# Designing a minibinder for a TerB family protein

This site posed a mixed chemical problem. The target, a TerB family tellurite resistance protein from Maricaulaceae, presented a greasy, phenylalanine-rich stretch at its N-terminus, a proline-rich loop, and helices where small nonpolar side chains sat among acidic ones. A binder had to cover the nonpolar patches without stranding the neighboring charges away from water. All structures and binding effects described here were computed, not measured.

Target sequence: MFDSLKKFFTGSPVPTPKRPTPQEAAAALLVEAALTDGVYADVEAVQIKALLAKSFELSDDDAQALLAVGEDYAETAVDHFKFTETVKFGLPHDQRLTLLEHLWRVAMADGEHCAYEEAMIRKITPLLGLDDHDSAAARQRARMSKP

Starting 94-residue minibinder: DSIRFTKVLKGSNSVLIVDADENGNITAKFYVPSKRKIEKLRESGELEEMKKRERDFLNRALKAIKKDGFELISEREYYSPSGRLIKEFLFKLQ

The two are predicted to dock like this:
């Protein structure tokens, strides 16, 4: 089954069960953070794409594909818990730290963040297998990056 | 369990996501380029060429699905949270 469809997708990633990969879960978390801020538009999507491309060493096209899948998961998700678990057990520690920095960058994208966004990131941090020191360092790195 | 196929149209930001479930249902979602990408293509004079490539790309994908025995049930368009146009096609196995 799917003989013609598989031929059309030749050269693309192998078809997978519809469960997020660790990179897709990371993308979904970033999209969810931007949605929680209440301002998720083309500018925020371009920012997230750039962060994914750098973090996972992806071409622009592959980062765009990853973002689209992350948006789909974030739009249809009932429970954020699955994304954090996938990241915790599927990404190495350094990439989880980078994701935490990116979550702070997304939260600060419009130059301000509120207690609600802070509380969300503090709730996510332990679910990624990271601690308060990791979150504070990631927040500082996010501040030191461009606006 | 569902199976997901993903492919990007090189150079365009367009993404096709095809989900196939065990009940003979297929959902194909085609994400058109972002508004920012469309404006860049317009400024460089490449927009109409890219639209043609997108139509050809999507038509080949839909044709492949039909060739595998699936019939188009419905289609709709809506916008993603980031404002990208999504063309969604639902298929059922004959």
């Amino acid at each position: 089954m799917f003989d013609s469809l598989k031929k059309f997708f030749t050269g693309s990633p192998v078809p997978t069960p519809k469960r997020p990969t660790p990179q897709e879960a990371a993308a979904a978390l970033l999209v969810e953070a931007a949605l929680t801020d209440g301002v998720y538009a083309d500018v925020e999507a371009v920012q997230i794409k750039a962060l994914l491309a750098k973090s996972f060493e992806l071409s622009d096209d592959d980062a765009q594909a990853l973002l689209a899948v992350g948006e789909d998961y974030a739009e249809t998700a009932v429970d954020h818990f699955k994304f954090t678990e996938t990241v915790k057990f599927g990404l190495p520690h350094d990439q989880r730290l980078t994701l935490l920095e990116h979550l702070w960058r997304v939260a600060m994208a419009d130059g301000e963040h509120c207690a609600y966004e802070e509380a969300m990131i503090r709730k996510i941090t332990p679910l990624l297998g990271l601690d308060d020191h990791d979150s504070a360092a990631a927040r500082q790195r996010a501040r030191m990056s461009k606006p | 369990d569902s199976i997901r196929f993903t492919k990007v149209l090189k150079g365009s930001n367009s993404v096709l996501i095809v989900d196939a479930d065990e009940n003979g249902n297929i959902t194909a979602k085609f994400y058109v380029p972002s508004k920012r990408k469309i404006e860049k293509l317009r400024e460089s004079g490449e927009l109409e060429e890219m639209k043609k490539r997108e139509r050809d790309f999507l038509n080949r994908a839909l044709k492949a699905i039909k060739k595998d025995g699936f019939e188009l049930i419905s289609e709709r368009e809506y916008y993603s949270p980031s404002g990208r146009l999504i063309k969604e096609f639902l298929f059922k196995l004959q």

Each candidate was made from, and compared with, the best design so far, called the parent sequence.

## Thr6Val, Ala20Ile and Arg36Tyr

With Thr6Val, Ala20Ile and Arg36Tyr, the binder ended up with better predicted binding. In the first strand, Thr6 had only grazed the target, whereas valine, similar in shape but nonpolar, rested against target Val69. Ile20, in the second strand, kept alanine's contact with target Phe2. In the first helix, Tyr36 traded arginine's salt bridge to target Asp42 for a backbone hydrogen bond and contact with target Val46. Better nonpolar coverage may have helped, but no single substitution could be credited. All three were carried forward.

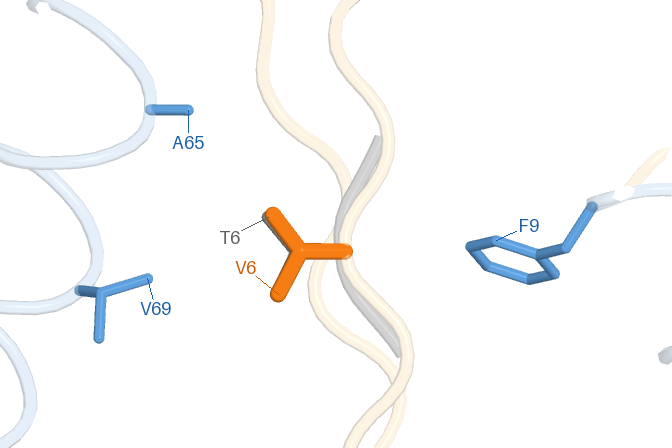
Thr6Val near target Phe9, Ala65 and Val69, with the old side chain gray, the new one orange and target residues blue. Dashes in these pictures mark polar contacts in a single prediction; a bond that most other predictions lack is treated as absent in the text.

## Tyr78Arg

Our model estimated that Tyr78Arg boosted binding. Tyrosine, in the fourth strand, had hardly reached target Glu75, while the long, positively charged arginine formed a salt bridge with it. That pairing probably explained the gain, and Arg78 joined the parent sequence.

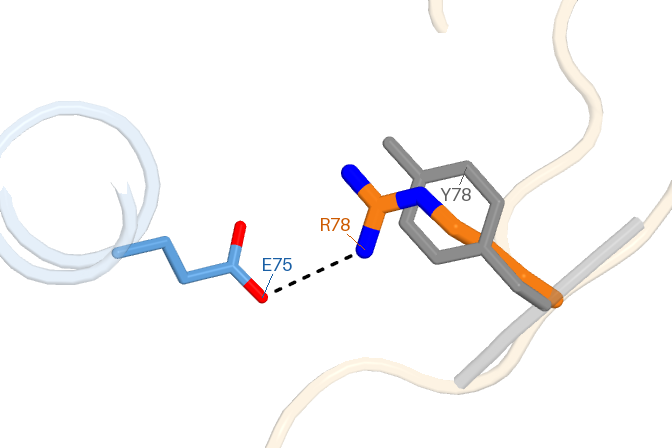
Tyr78Arg beside target Glu75.

## Ile3Leu, Tyr36Lys and Phe57Leu

Ile3Leu, Tyr36Lys and Phe57Leu versus the parent sequence: the predicted advantage went to the parent. Position 3 stayed marginal along the target's loop, and Leu57, in the second helix, still met target Phe8. Lys36 lost tyrosine's backbone hydrogen bond to target Asp42, and binder Lys7 lost its bond to the backbone of target Phe8. Either loss could have contributed, and the set was dropped.

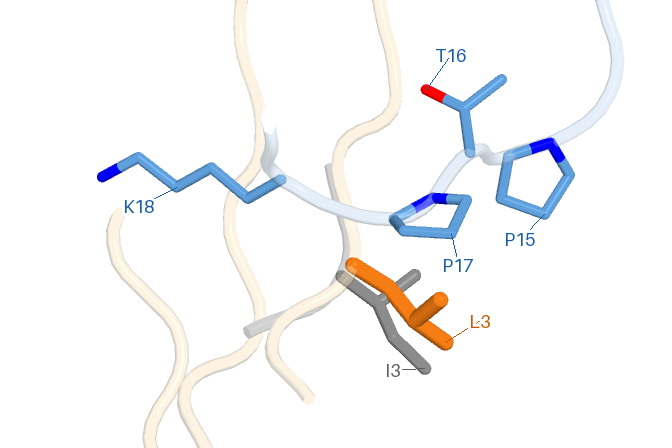
Ile3Leu alongside target Pro15, Thr16, Pro17 and Lys18.

## Arg4Gly, Val18Ile and Tyr36His

Arg4Gly, Val18Ile and Tyr36His made predicted binding much weaker. Arg4 had paired its backbone with target Thr16, leaned on target Lys18 and formed a salt bridge with target Asp72. Glycine, flexible and without a side chain, kept none of this. Ile18 still touched target Leu5 and Phe9, but His36 lost the bond to target Asp42, and binder Asn13 lost hydrogen bonds too. Removing Arg4 was a plausible cause, though not isolated here. The candidate was discarded.

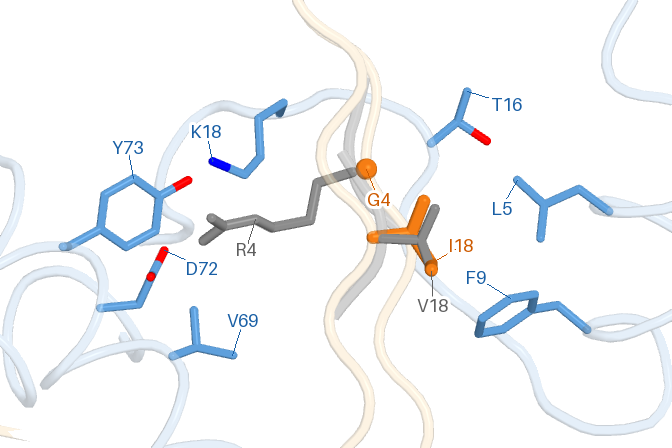
Arg4Gly and Val18Ile with target Leu5, Phe9, Thr16, Lys18, Val69, Asp72 and Tyr73.

## Leu9Phe

In this model, Leu9Phe appeared to leave the binder far worse at binding the target. The loop leucine had only brushed target Asp61, and phenylalanine found no stable partner. Nearby, binder Lys7 let go of target Phe8, and binder Val8 of target Asp61. The bulky ring may have disturbed its neighbors' placement, so even a peripheral residue could matter. Leucine stayed.

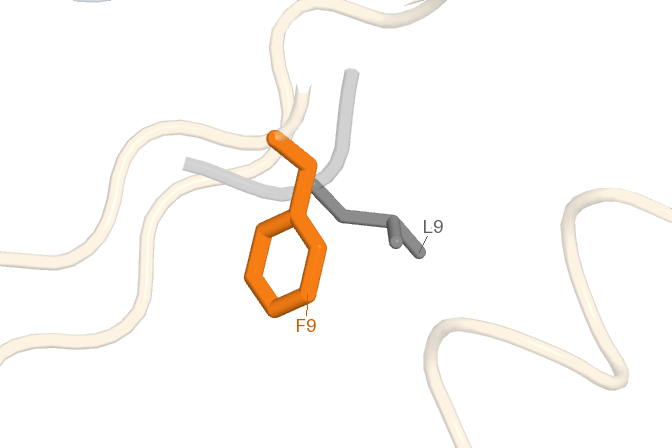
Leu9Phe, with no target residue close enough to be drawn.

## Lys67Glu

As for Lys67Glu, the binder was predicted to bind about as well as before. In the second helix, lysine's packing against target Ser4 gave way to a hydrogen bond from glutamate. A neutral serine would be expected to tolerate either charge. The parent sequence was kept.

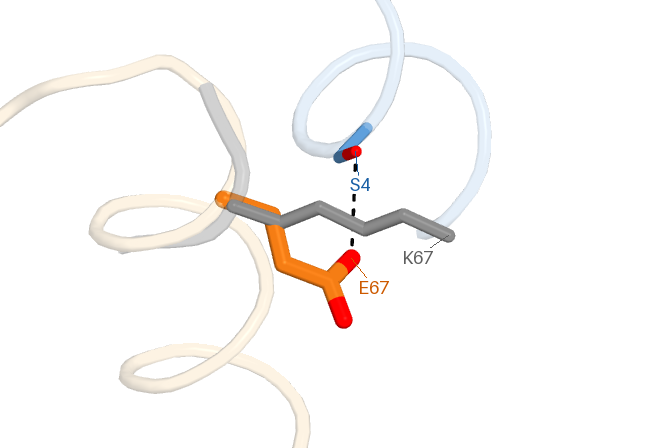
Lys67Glu next to target Ser4.

## Ala61Gly

Our model estimated that Ala61Gly left binding essentially unchanged. Removing this helical methyl group loosened contact with target Phe8, and binder Ile65 slipped off target Leu5. The other binder residues around that phenylalanine perhaps sufficed. Glycine was not adopted.

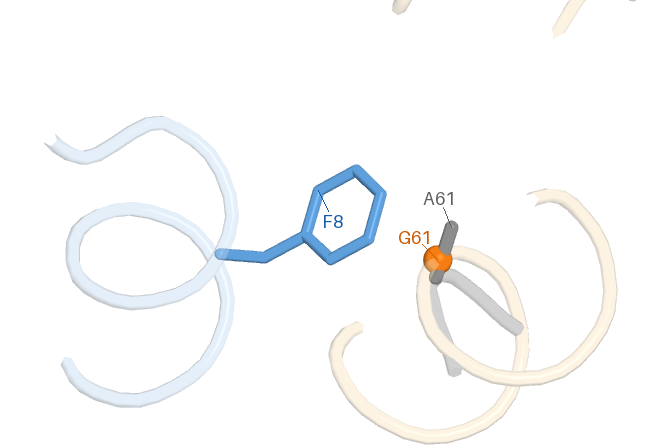
Ala61Gly facing target Phe8.

## Gly11His, Ala64Met and Pro81Trp

Gly11His, Ala64Met and Pro81Trp versus the parent sequence: a large predicted advantage to the parent. Met64 added target Phe8 to alanine's contact with target Ser4. Trp81 kept the loop proline's partners, target Tyr40 and Glu75, and also reached target Val31, Leu35 and Ala74. However, His11 lost glycine's backbone hydrogen bond to target Asp61, and binder Asn13 lost its bonds to target Lys49, Asp60 and Asp61. Glycine allows turns that other residues resist, so loop distortion may have outweighed the extra packing, although the substitutions were not separated. None was kept.

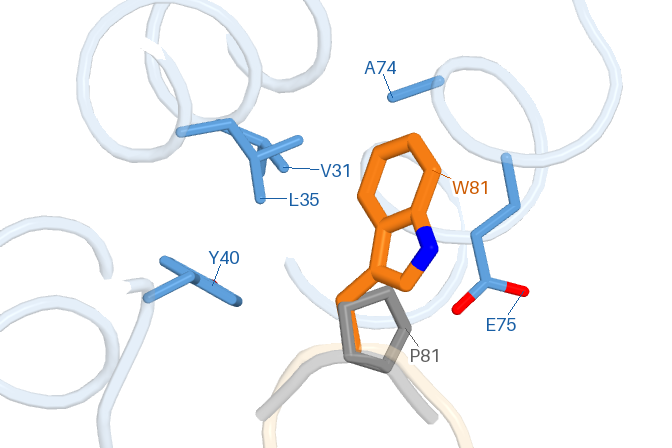
Pro81Trp among target Val31, Leu35, Tyr40, Ala74 and Glu75.

## Val8Pro

Val8Pro made predicted binding stronger. At the end of the first strand, valine had touched target Asp61, and proline covered target Ala65 as well, although binder Asn13 lost its bond to target Asp61. Since Val8 had also reached that alanine in some poorer candidates, the contact was unlikely to be the whole explanation. Proline's ring may also have stiffened the entrance to the loop. Pro8 entered the parent sequence.

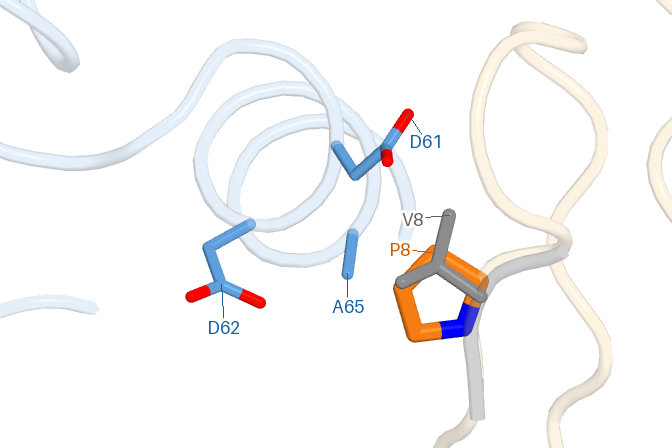
Val8Pro near target Asp61, Asp62 and Ala65.

## Phe70Tyr

In this model, Phe70Tyr appeared to leave the binder no better or worse at binding. Both rings lay against target Phe2 from the fourth strand, and the added hydroxyl found no target partner. Phenylalanine was retained.

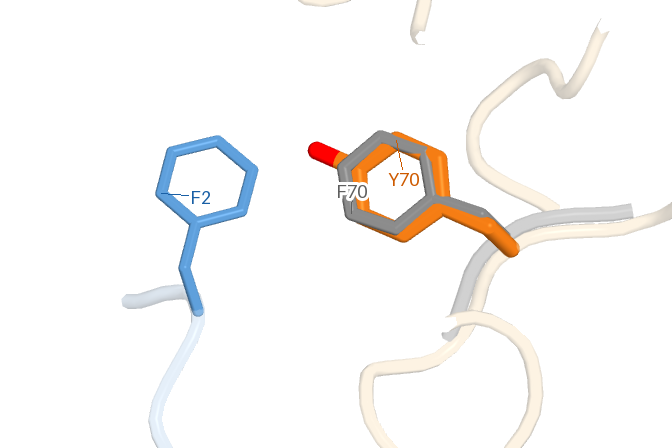
Phe70Tyr against target Phe2.

## Tyr31Gly

As for Tyr31Gly, predicted binding ended up about where it had been. Tyrosine, in the third strand, had rested on target Ala68, and glycine made no lasting contact. Binder Val15 and Ile17 also covered that alanine, perhaps making the ring redundant. The parent sequence stood.

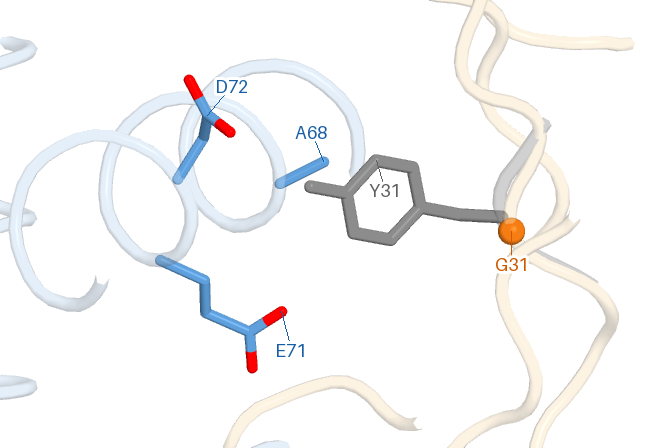
Tyr31Gly near target Ala68, Glu71 and Asp72.

## Ile20Val

Our model estimated that Ile20Val did not appreciably change binding. Valine, a carbon shorter, still reached target Phe2, suggesting some latitude in size here. Isoleucine remained.

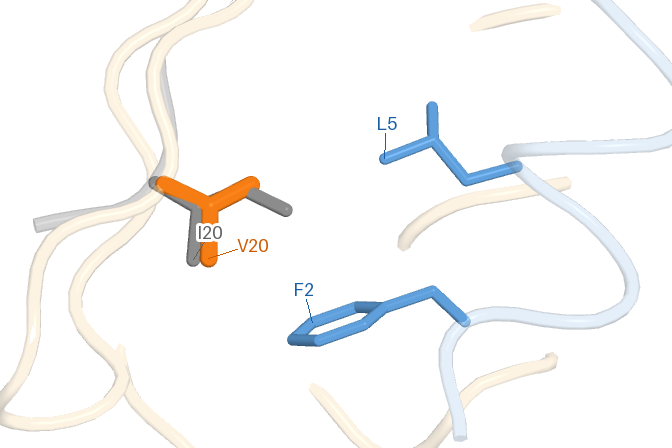
Ile20Val beside target Phe2 and Leu5.

## Asp1Glu, Asp19Leu and Phe57Leu

Asp1Glu, Asp19Leu and Phe57Leu versus the parent sequence: the prediction strongly favored the parent. Position 1 went from slight contact to none, and Leu57 still touched target Phe8. Leu19, in the second strand, could not replace aspartate's salt bridge to target Lys18. Binder Ser2 and Arg4 also lost their backbone pairing with target Lys18 and Thr16. Asp19 may have held that loop in place, though it was never changed alone. The set was rejected.

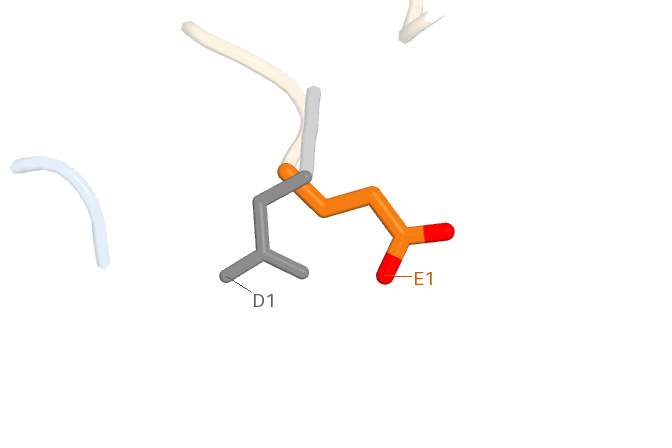
Asp1Glu, with the old binder laid onto the new pose and no target residue close enough to be drawn.

## Val15Gln

Val15Gln made predicted binding far weaker. From the second strand, valine had nestled against target Gln64, Ala65 and Ala68, whereas glutamine kept only the last. A long, polar side chain probably fitted this shallow, alanine-lined patch poorly. Valine stayed.

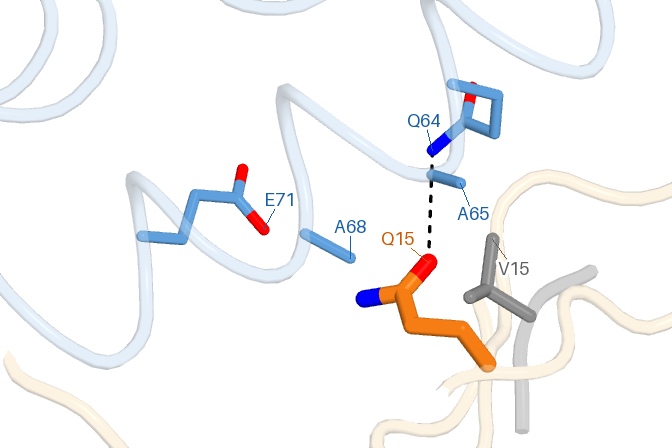
Val15Gln facing target Gln64, Ala65, Ala68 and Glu71.

## Arg4Lys

In this model, Arg4Lys appeared to leave the binder much worse at binding. Lysine kept the backbone pairing with target Thr16, but abandoned target Lys18 and Asp72 for a salt bridge to target Glu24 and hydrogen bonds to target Thr16 and Tyr73. Binder Val18 also lost target Leu5. Together with the glycine candidate, this suggested that arginine's reach and flat, charged tip mattered beyond charge alone. Arg4 was kept.

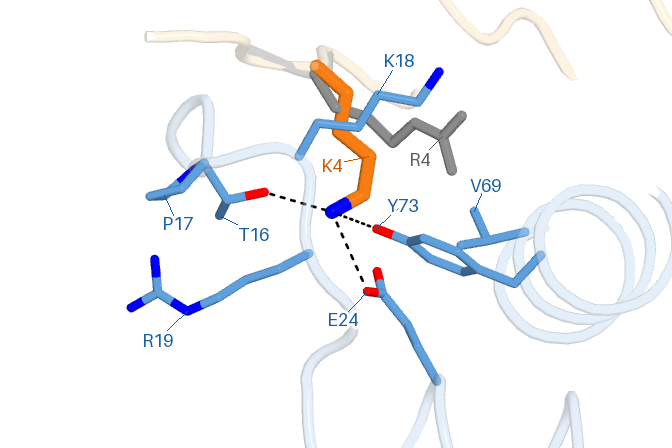
Arg4Lys with target Thr16, Pro17, Lys18, Arg19, Glu24, Val69 and Tyr73.

## The final design

The best design carried Thr6Val, Val8Pro, Ala20Ile, Arg36Tyr and Tyr78Arg. It was predicted to bind far better than the starting design, with a confidently modelled interface.

Final sequence: DSIRFVKPLKGSNSVLIVDIDENGNITAKFYVPSKYKIEKLRESGELEEMKKRERDFLNRALKAIKKDGFELISERERYSPSGRLIKEFLFKLQ

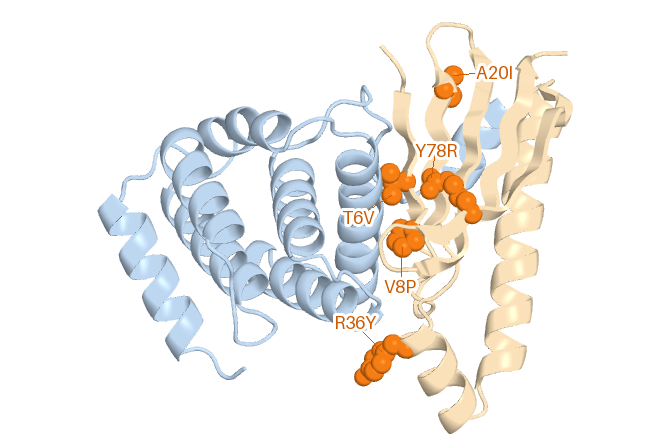
The final complex, with the target pale blue, the binder pale orange and side chains that differ from the start as orange spheres.

## What this target wants from a binder

The predictions favored compact nonpolar side chains against the target's Ala65, Ala68 and Val69, notably binder Val15 and Pro8, accompanied by Val6 and Ile17. Binder Phe5, Leu16 and Val18 covered the target's greasy N-terminal stretch, while binder Asp68 hydrogen-bonded to its backbone, though none of these was tested alone.

Among polar contacts, the predictions favored arginine at binder position 4 for target Asp72 and at position 78 for target Glu75. Less directly, they supported Asp19 opposite target Lys18, Tyr36 beside target Asp42, and intact backbone pairing with the target's loop. Binder positions 20, 31, 61, 67 and 70 tolerated the substitutions tried.

The predictions argued against glutamine at binder position 15, lysine or glycine at 4, phenylalanine at 9 and, more tentatively, replacing Gly11. Extra contacts elsewhere did not rescue candidates that disturbed these positions.